# A nanobody against the cyclin-dependent kinases regulatory subunit

The target is the cyclin-dependent kinases regulatory subunit from saccharomyceta.

Target sequence: MSYSQPRPRELTPQEKERIFSFREKYYYSPRYSDDHYEYRHVALPRELLKLIPSDYFTENGTFKILTEEEWRGQLGITQSLGWAHYDCHAPEPHILLFRRAKN

Starting nanobody, numbered sequentially along the chain: EVQLQASGGGFVQPGGSLRLSCAASGAISDTGSMGWFRQAPGKEREFVSAIFVGFEGLHYYADSVKGRFTISRDNSKNTVYLQMNSLRAEDTATYYCAWGKFTSGGGEYYYWGQGTQVTVSS

Structure prediction before any mutation:
Amino acid sequence: MSYSQPRPRELTPQEKERIFSFREKYYYSPRYSDDHYEYRHVALPRELLKLIPSDYFTENGTFKILTEEEWRGQLGITQSLGWAHYDCHAPEPHILLFRRAKN
Amino acid sequence: EVQLQASGGGFVQPGGSLRLSCAASGAISDTGSMGWFRQAPGKEREFVSAIFVGFEGLHYYADSVKGRFTISRDNSKNTVYLQMNSLRAEDTATYYCAWGKFTSGGGEYYYWGQGTQVTVSS
């Protein structure tokens, strides 16, 4: 996966503590699959978007394609190994689209 | 508790059309997914299509049905439809609808309807 540059900064401890306090409101869709990938979507609370630094977003207001360190390490999204953020749903920017290769 | 009733299956010629319905009774939340799955005899159940309730325009299709099947929802009737066009023999299966909420612990399709048989035969 090729990621846009520059990368978003790391959150401060205070920012991370605040953002992580919303983890109980992170919602994970049921999984579904095609021949090549499993898919899952993660919805963040809309109010969380205001707390996330602007450099996590594109000029159009959608999330940049995030690395695992960014979505797991900085934003606290928790799911098993192998998931990659690959797209966003523009009408609902608080939803991140994940996929994982089937092996 | 959610109960699902799939209907609309039948016998159809190749190239024909059918429309499946999945009616939900009970509390369907504002955030969740209704999915269609199918299983042919001797094969594993496979994903067909899903629509996300509470997420405008978010729906998905298996590659094998893209362009032929259309998923839609009637919010007023708590019902999801699968319009199946250009049916092929390979589409013969029992079709199941399923519901799953988005959850904080990881979502799965936990509620399943009884299947409806679709038979496409020349």

All structures and binding changes described here are computed predictions, and none comes from experiment.

## CDR2 and CDR3 near target H41 and Y28

Round 1 mutates the starting nanobody, F to Y at position 52 and S to Y at position 104, and the predicted effect is strongly negative. In CDR2, F52 lies against target Y32 and H41, while S104 in CDR3 only grazes target E24 and Y26 to Y28. The variant cannot be placed reliably, so whether the added hydroxyl or the new ring is responsible is unknown. The starting design remains the incumbent.

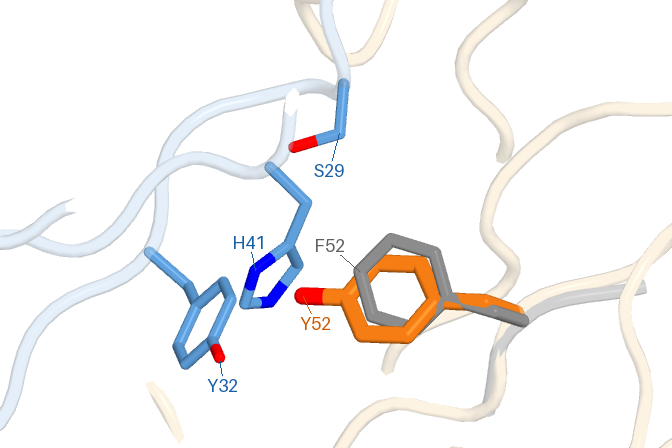
F to Y at position 52, overlaid on the incumbent's pose near target S29, Y32 and H41, with the old side chain gray, the new one orange and target residues blue. Throughout, dashed lines are the polar contacts of just the one model drawn; a bond that most other predictions lack is treated as absent in the text.

Round 2 pairs F to R at position 55 with T to F at position 103, for a large negative predicted effect. F55 in CDR2 rests on target A43, E92 and I95, and T103 in CDR3 shares a backbone hydrogen bond with target Y28. A charge on a partly nonpolar patch or a bulky ring beside that bond could each interfere, but no dependable complex emerges to show which.

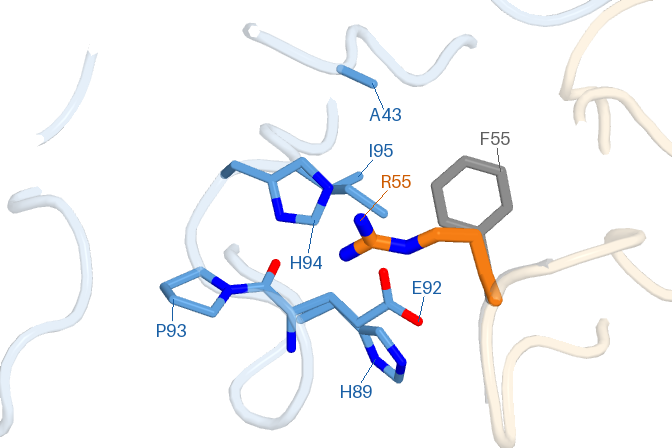
F to R at position 55, overlaid on the incumbent's pose near target A43, E92 and I95.

In round 3, G to E at position 57 and G to N at position 107 have a sharply negative predicted effect. G57 in CDR2 skims target H89, and G107 in CDR3 hydrogen-bonds backbone to backbone with target Y28. Glycine permits turns that other residues strain to make, which may explain why the binding mode becomes uncertain.

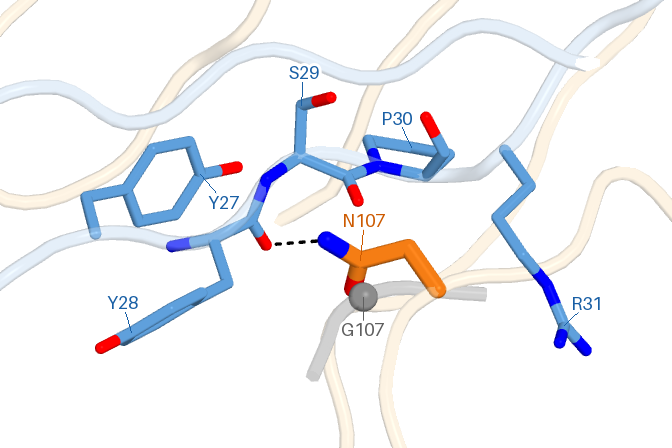
G to N at position 107, beside target Y27 to R31.

Round 4 combines F to W at position 52 with E to D at position 56, and the predicted effect is heavily negative. The first enlarges the ring against target Y32 and H41. The second shortens a CDR2 residue whose hydrogen bonds to target H89 and E92 involve backbone atoms. No trustworthy pose results. As in round 1, position 52 may lack room for more than phenylalanine.

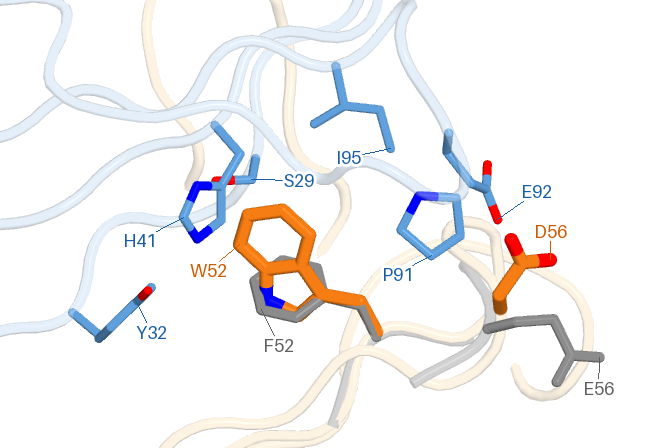
F to W at position 52 and E to D at position 56, overlaid on the incumbent's pose near target Y32, H41 and E92.

## Around target P30 and R31

Round 5 makes two CDR3 mutations, K to Y at position 101 and Y to T at position 109, whose predicted effect is negative and large. K101 only brushes target Y28 and P30, whereas Y109 sits against P30. Aromatic rings stack well on proline, and threonine offers no such face, though the variant's placement is too uncertain to confirm this explanation.

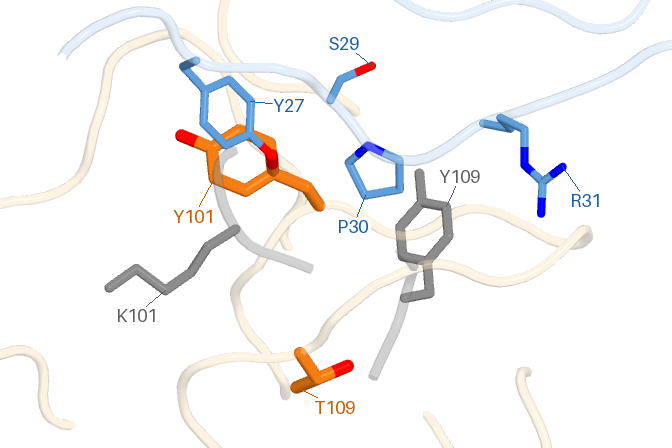
K to Y at position 101 and Y to T at position 109, near target Y27, P30 and R31.

With G to A at position 100 and T to D at position 103, round 6 gives a strongly negative predicted effect. G100 in CDR3 lies at the edge of target P30, and T103 makes the backbone bond to target Y28. The complex is no longer well defined. An added methyl or a new charge might disturb the loop's shape.

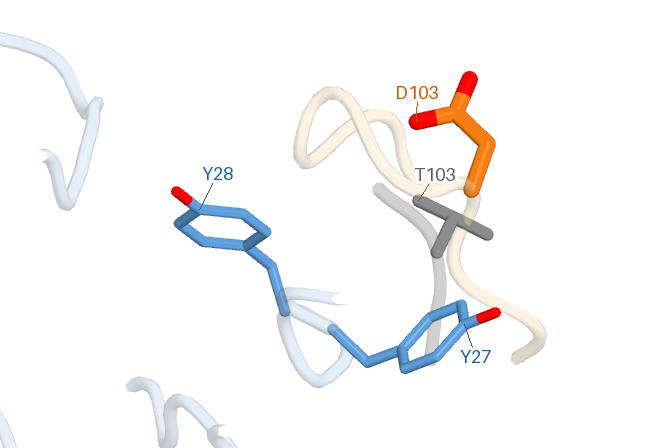
T to D at position 103, overlaid on the incumbent's pose beside target Y27 and Y28.

Round 7 introduces G to S at position 57 and E to W at position 108, and the predicted effect is steeply negative. E108 in CDR3 forms a salt bridge with target R31, which neutral tryptophan cannot reproduce. That loss is a plausible cause, but the glycine near target H89 changes too, and there is no reliable structure to inspect.

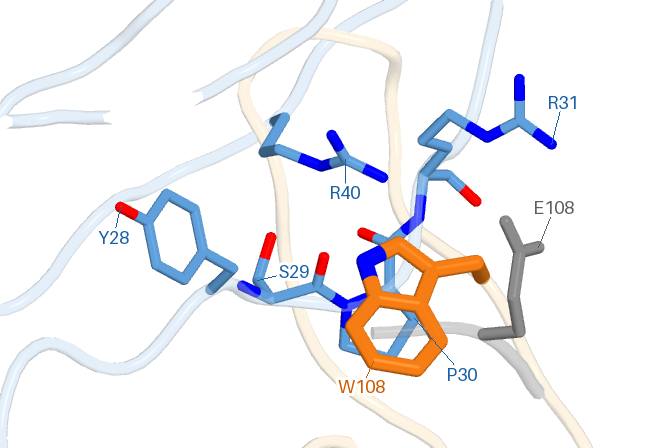
E to W at position 108, overlaid on the incumbent's pose near target P30, R31 and R40.

A large negative effect is predicted in round 8 for F to R at position 55 together with Y to V at position 109. The pair removes one ring from target A43, E92 and I95 and another from target P30, and the nanobody finds no settled position. Arginine at 55 fares as it does in round 2, but it is never tested alone.

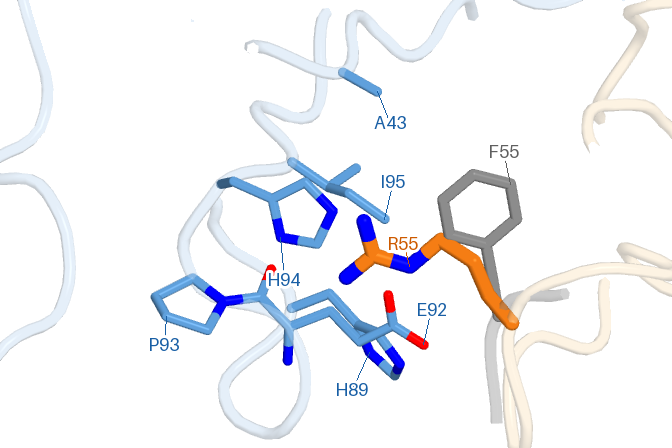
F to R at position 55, overlaid on the incumbent's pose near target A43, H89, E92 and I95.

Round 9 tests K to W at position 101 and G to S at position 107, with a strongly negative predicted effect and no credible pose. A large ring replaces the lysine bordering target Y28 and P30, and the glycine bonded to Y28 gains a side chain. Together with round 3, this suggests that position 107 needs glycine's small size or flexibility. The incumbent is still the starting design.

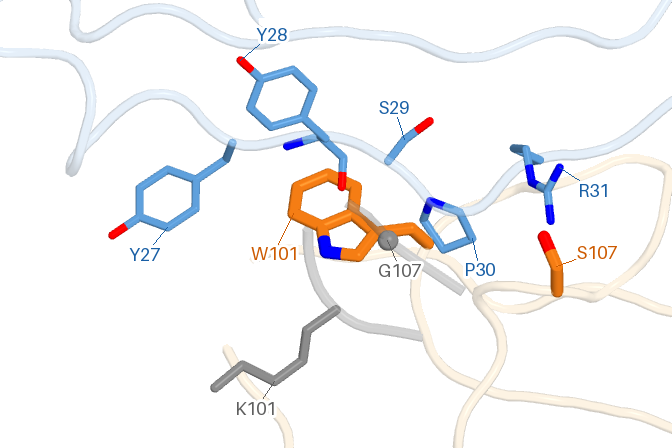
G to S at position 107 and K to W at position 101, overlaid on the incumbent's pose along target Y27 to R31.

## The surface around target H41

Round 10 brings L to Y at position 58 and F to W at position 102, and the predicted effect is strongly positive. In CDR2, L58 leans on target H89, while Y58 hydrogen-bonds to target H41 and lies against E92 and I95. In CDR3, W102 covers the same target residues as F102, namely Y27 to P30, H41 and A43, with a broader ring.

Elsewhere, binder G107 gains a backbone hydrogen bond with target R31, binder S33 leaves target P30, and binder F52 leaves target Y32 and H41. The new hydrogen bonds and larger rings probably outweigh these losses, though the two mutations cannot be credited separately. Both pass into the new incumbent.

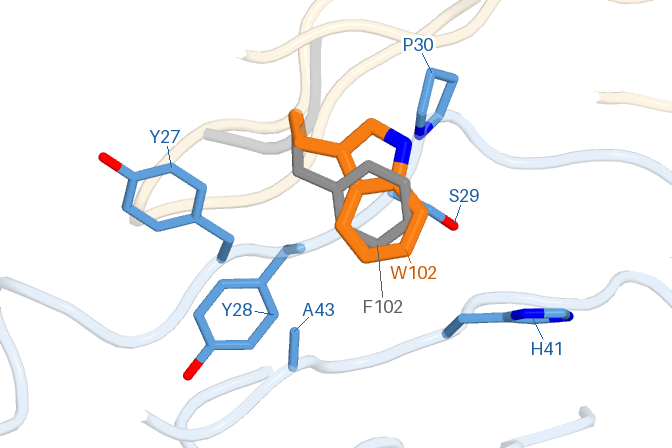
F to W at position 102, against target Y27 to P30, H41 and A43.

In round 11, Y to R at position 58 and Y to R at position 109 produce a large negative predicted effect. The incumbent's tyrosines meet target H41, E92 and I95 on one side and P30 on the other. Flexible, charged arginines may replace those rings poorly, and the variant has no dependable pose.

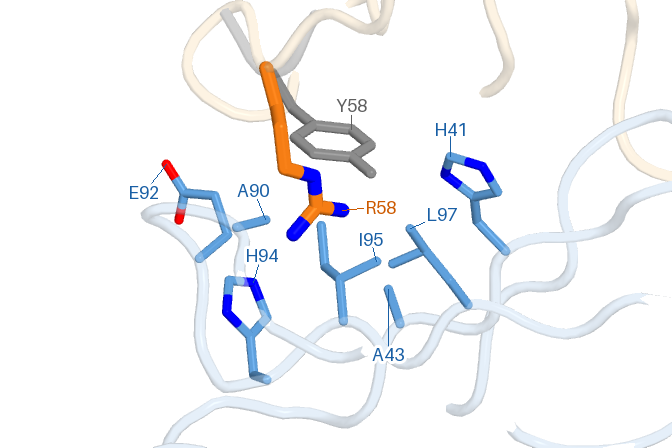
Y to R at position 58, overlaid on the incumbent's pose near target H41, E92 and I95.

Round 12 joins D to S at position 30 with Y to L at position 58, and the predicted effect is again strongly negative. D30 in CDR1 makes no lasting target contact, whereas leucine cannot supply the hydrogen bond from Y58 to target H41. This points toward position 58, although the pose is unresolved and an indirect role for D30 remains possible.

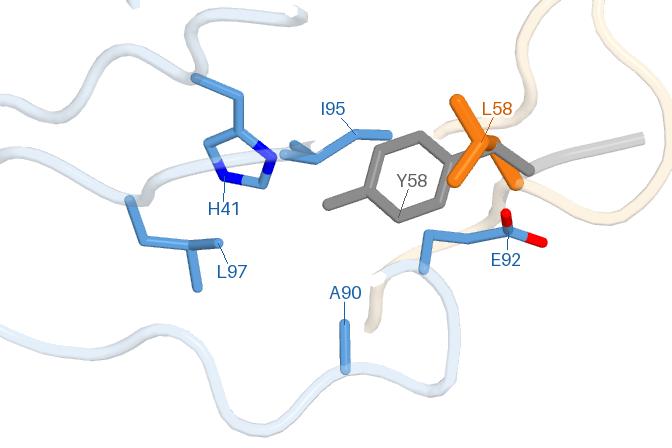
Y to L at position 58, overlaid on the incumbent's pose near target H41, I95 and L97.

For round 13's W to Y at position 102 and Y to F at position 109, the predicted effect is sharply negative, although both positions stay aromatic. The ring over target Y27 to P30, H41 and A43 becomes smaller and gains a hydroxyl, while the other ring on P30 loses one. No clear binding mode remains, so the contacts cannot say which change matters. The round 10 design stays the incumbent.

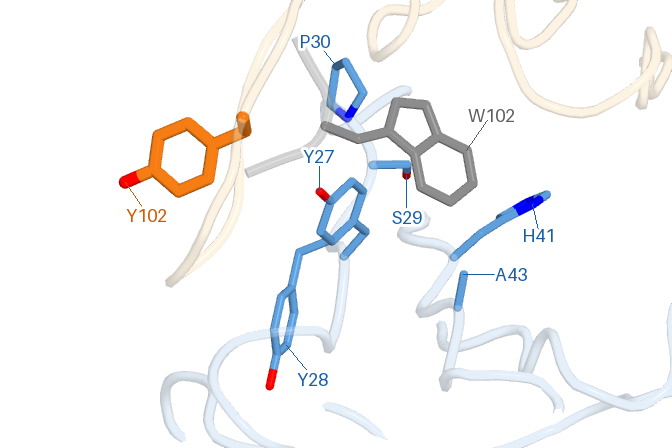
W to Y at position 102, overlaid on the incumbent's pose against target Y27 to P30, H41 and A43.

## The edge from target R23 to Y28

Round 14 changes S to N at position 104 and Y to D at position 110, and the predicted effect is positive. S104 makes only glancing contact with target Y26 and Y28. N104 hydrogen-bonds to the backbone of target R23 and Y26 and rests against E24, as suits a longer side chain whose amide both donates and accepts hydrogen bonds. Position 110 in CDR3 has no steady contact before or after, so asparagine is the likelier contributor. Both mutations are carried forward.

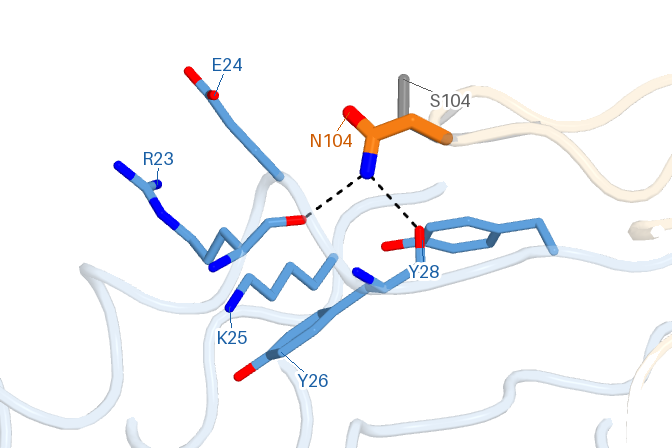
S to N at position 104, beside target R23, E24 and Y26.

Round 15 applies T to L at position 103 and Y to M at position 109, with a heavily negative predicted effect. Leucine adds bulk at the backbone bond to target Y28, and methionine replaces the ring on target P30. The variant cannot be positioned with confidence. Hydrophobicity alone may be insufficient at these sites, and the incumbent stands.

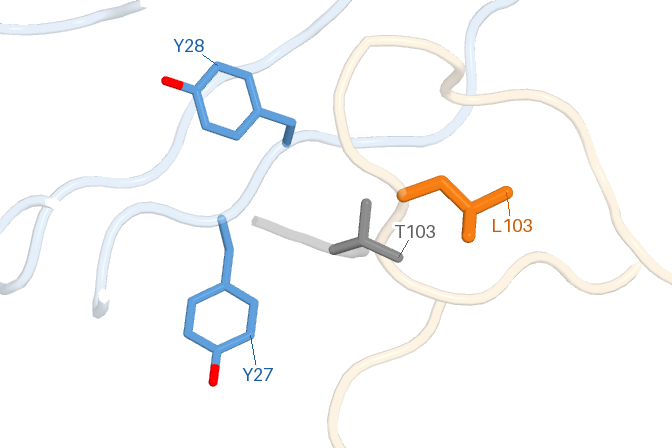
T to L at position 103, overlaid on the incumbent's pose beside target Y27 and Y28.

In round 16, T to R at position 31 and F to D at position 55 yield a positive predicted effect. T31 in CDR1 already touches target Y27, and binder R31 keeps that contact while adding a hydrogen bond, plausibly through its long reach and polar tip. F55 no longer contacts the target steadily in this incumbent, nor does D55, which may be why the ring is now dispensable. The new bond is the likelier source of the gain, and the pair joins the incumbent.

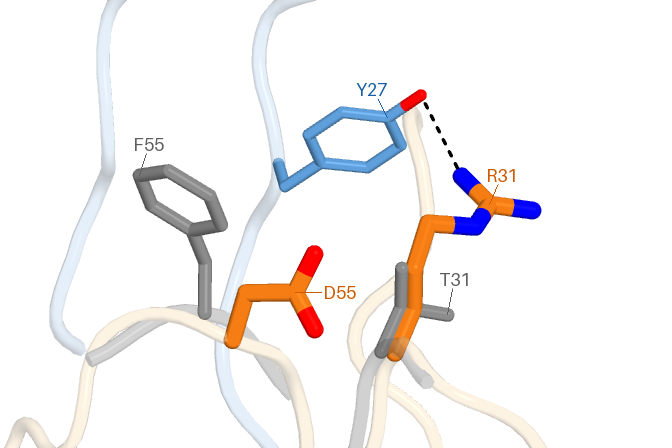
T to R at position 31 and F to D at position 55, with target Y27.

Round 17 makes R to M at position 31 and W to L at position 102, and the predicted effect is negative by a wide margin. M31 loses hold of target Y27, and L102 keeps only Y27 from the broad patch that tryptophan covers. Binder Y58 also leaves target H89, binder Y60 leaves target Y32, and N104 loses its bond to target R23.

Binder S33 regains target P30, and binder E44 forms a salt bridge with target K102 but approaches the like-charged target D35. These scattered changes suggest that the nanobody shifts when the large ring and arginine are removed together. Neither mutation is kept.

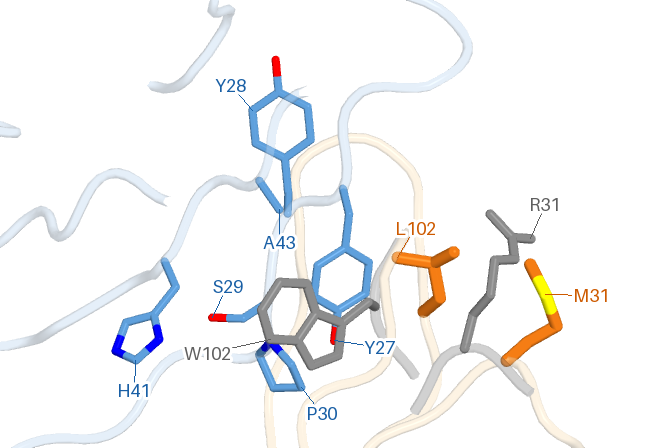
W to L at position 102 and R to M at position 31, near target Y27 to P30, H41 and A43.

Round 18 combines T to S at position 103 with N to G at position 104, for a negative predicted effect. S103 preserves the backbone bond with target Y28. G104 gives up the hydrogen bonds to target R23 and Y26 and the contact with E24, merely brushing Y26 and Y28. The missing amide is the likelier cause, consistent with round 14, and the incumbent is retained.

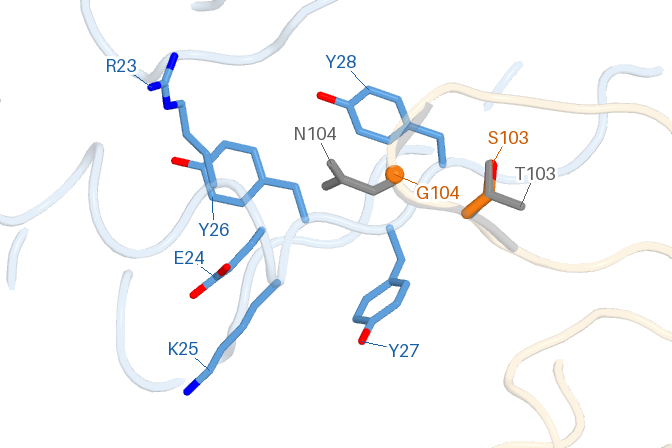
N to G at position 104 and T to S at position 103, along target R23 to Y28.

## The interface as a whole

The best design is the incumbent from round 16. It differs from the start at R31, D55, Y58, W102, N104 and D110, its modelled interface is confident, and its predicted binding is far better.

Final sequence: EVQLQASGGGFVQPGGSLRLSCAASGAISDRGSMGWFRQAPGKEREFVSAIFVGDEGYHYYADSVKGRFTISRDNSKNTVYLQMNSLRAEDTATYYCAWGKWTNGGGEYDYWGQGTQVTVSS

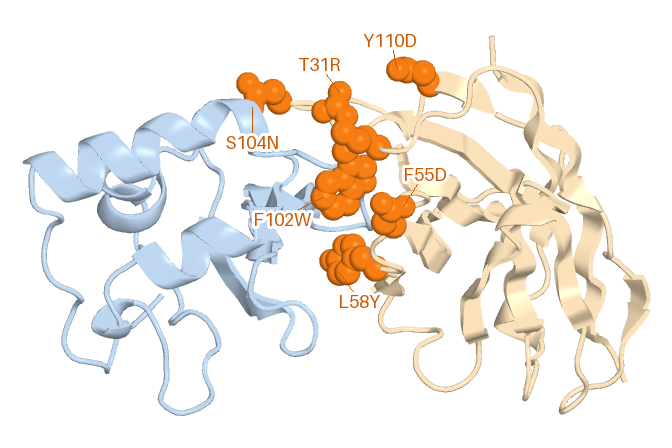
The final complex, with the target pale blue, the nanobody pale orange and the side chains that differ from the start as orange spheres.

The predictions favor an aromatic center: tryptophan at binder position 102 across target Y27 to P30, H41 and A43, and tyrosine at 58, bonded to target H41 and lying against H89, E92 and I95. Binder Y109 covers target P30, while framework F47 and Y60 meet target Y32.

Around this center they favor polar partners: asparagine at 104 for the backbone of target R23 and Y26, arginine at binder position 31 for target Y27, and glutamate at 108 for target R31. T103 and G107 supply backbone bonds to target Y28 and R31, respectively. Binder E56 sits near the like-charged target E92, a possible remaining liability.

The predictions disfavor replacing Y58, W102 or Y109, removing the amide at 104, putting bulk or charge at 103, and adding side chains at glycines 57, 100 and 107. Because every round changes two residues, these preferences are inferences from pairs of mutations.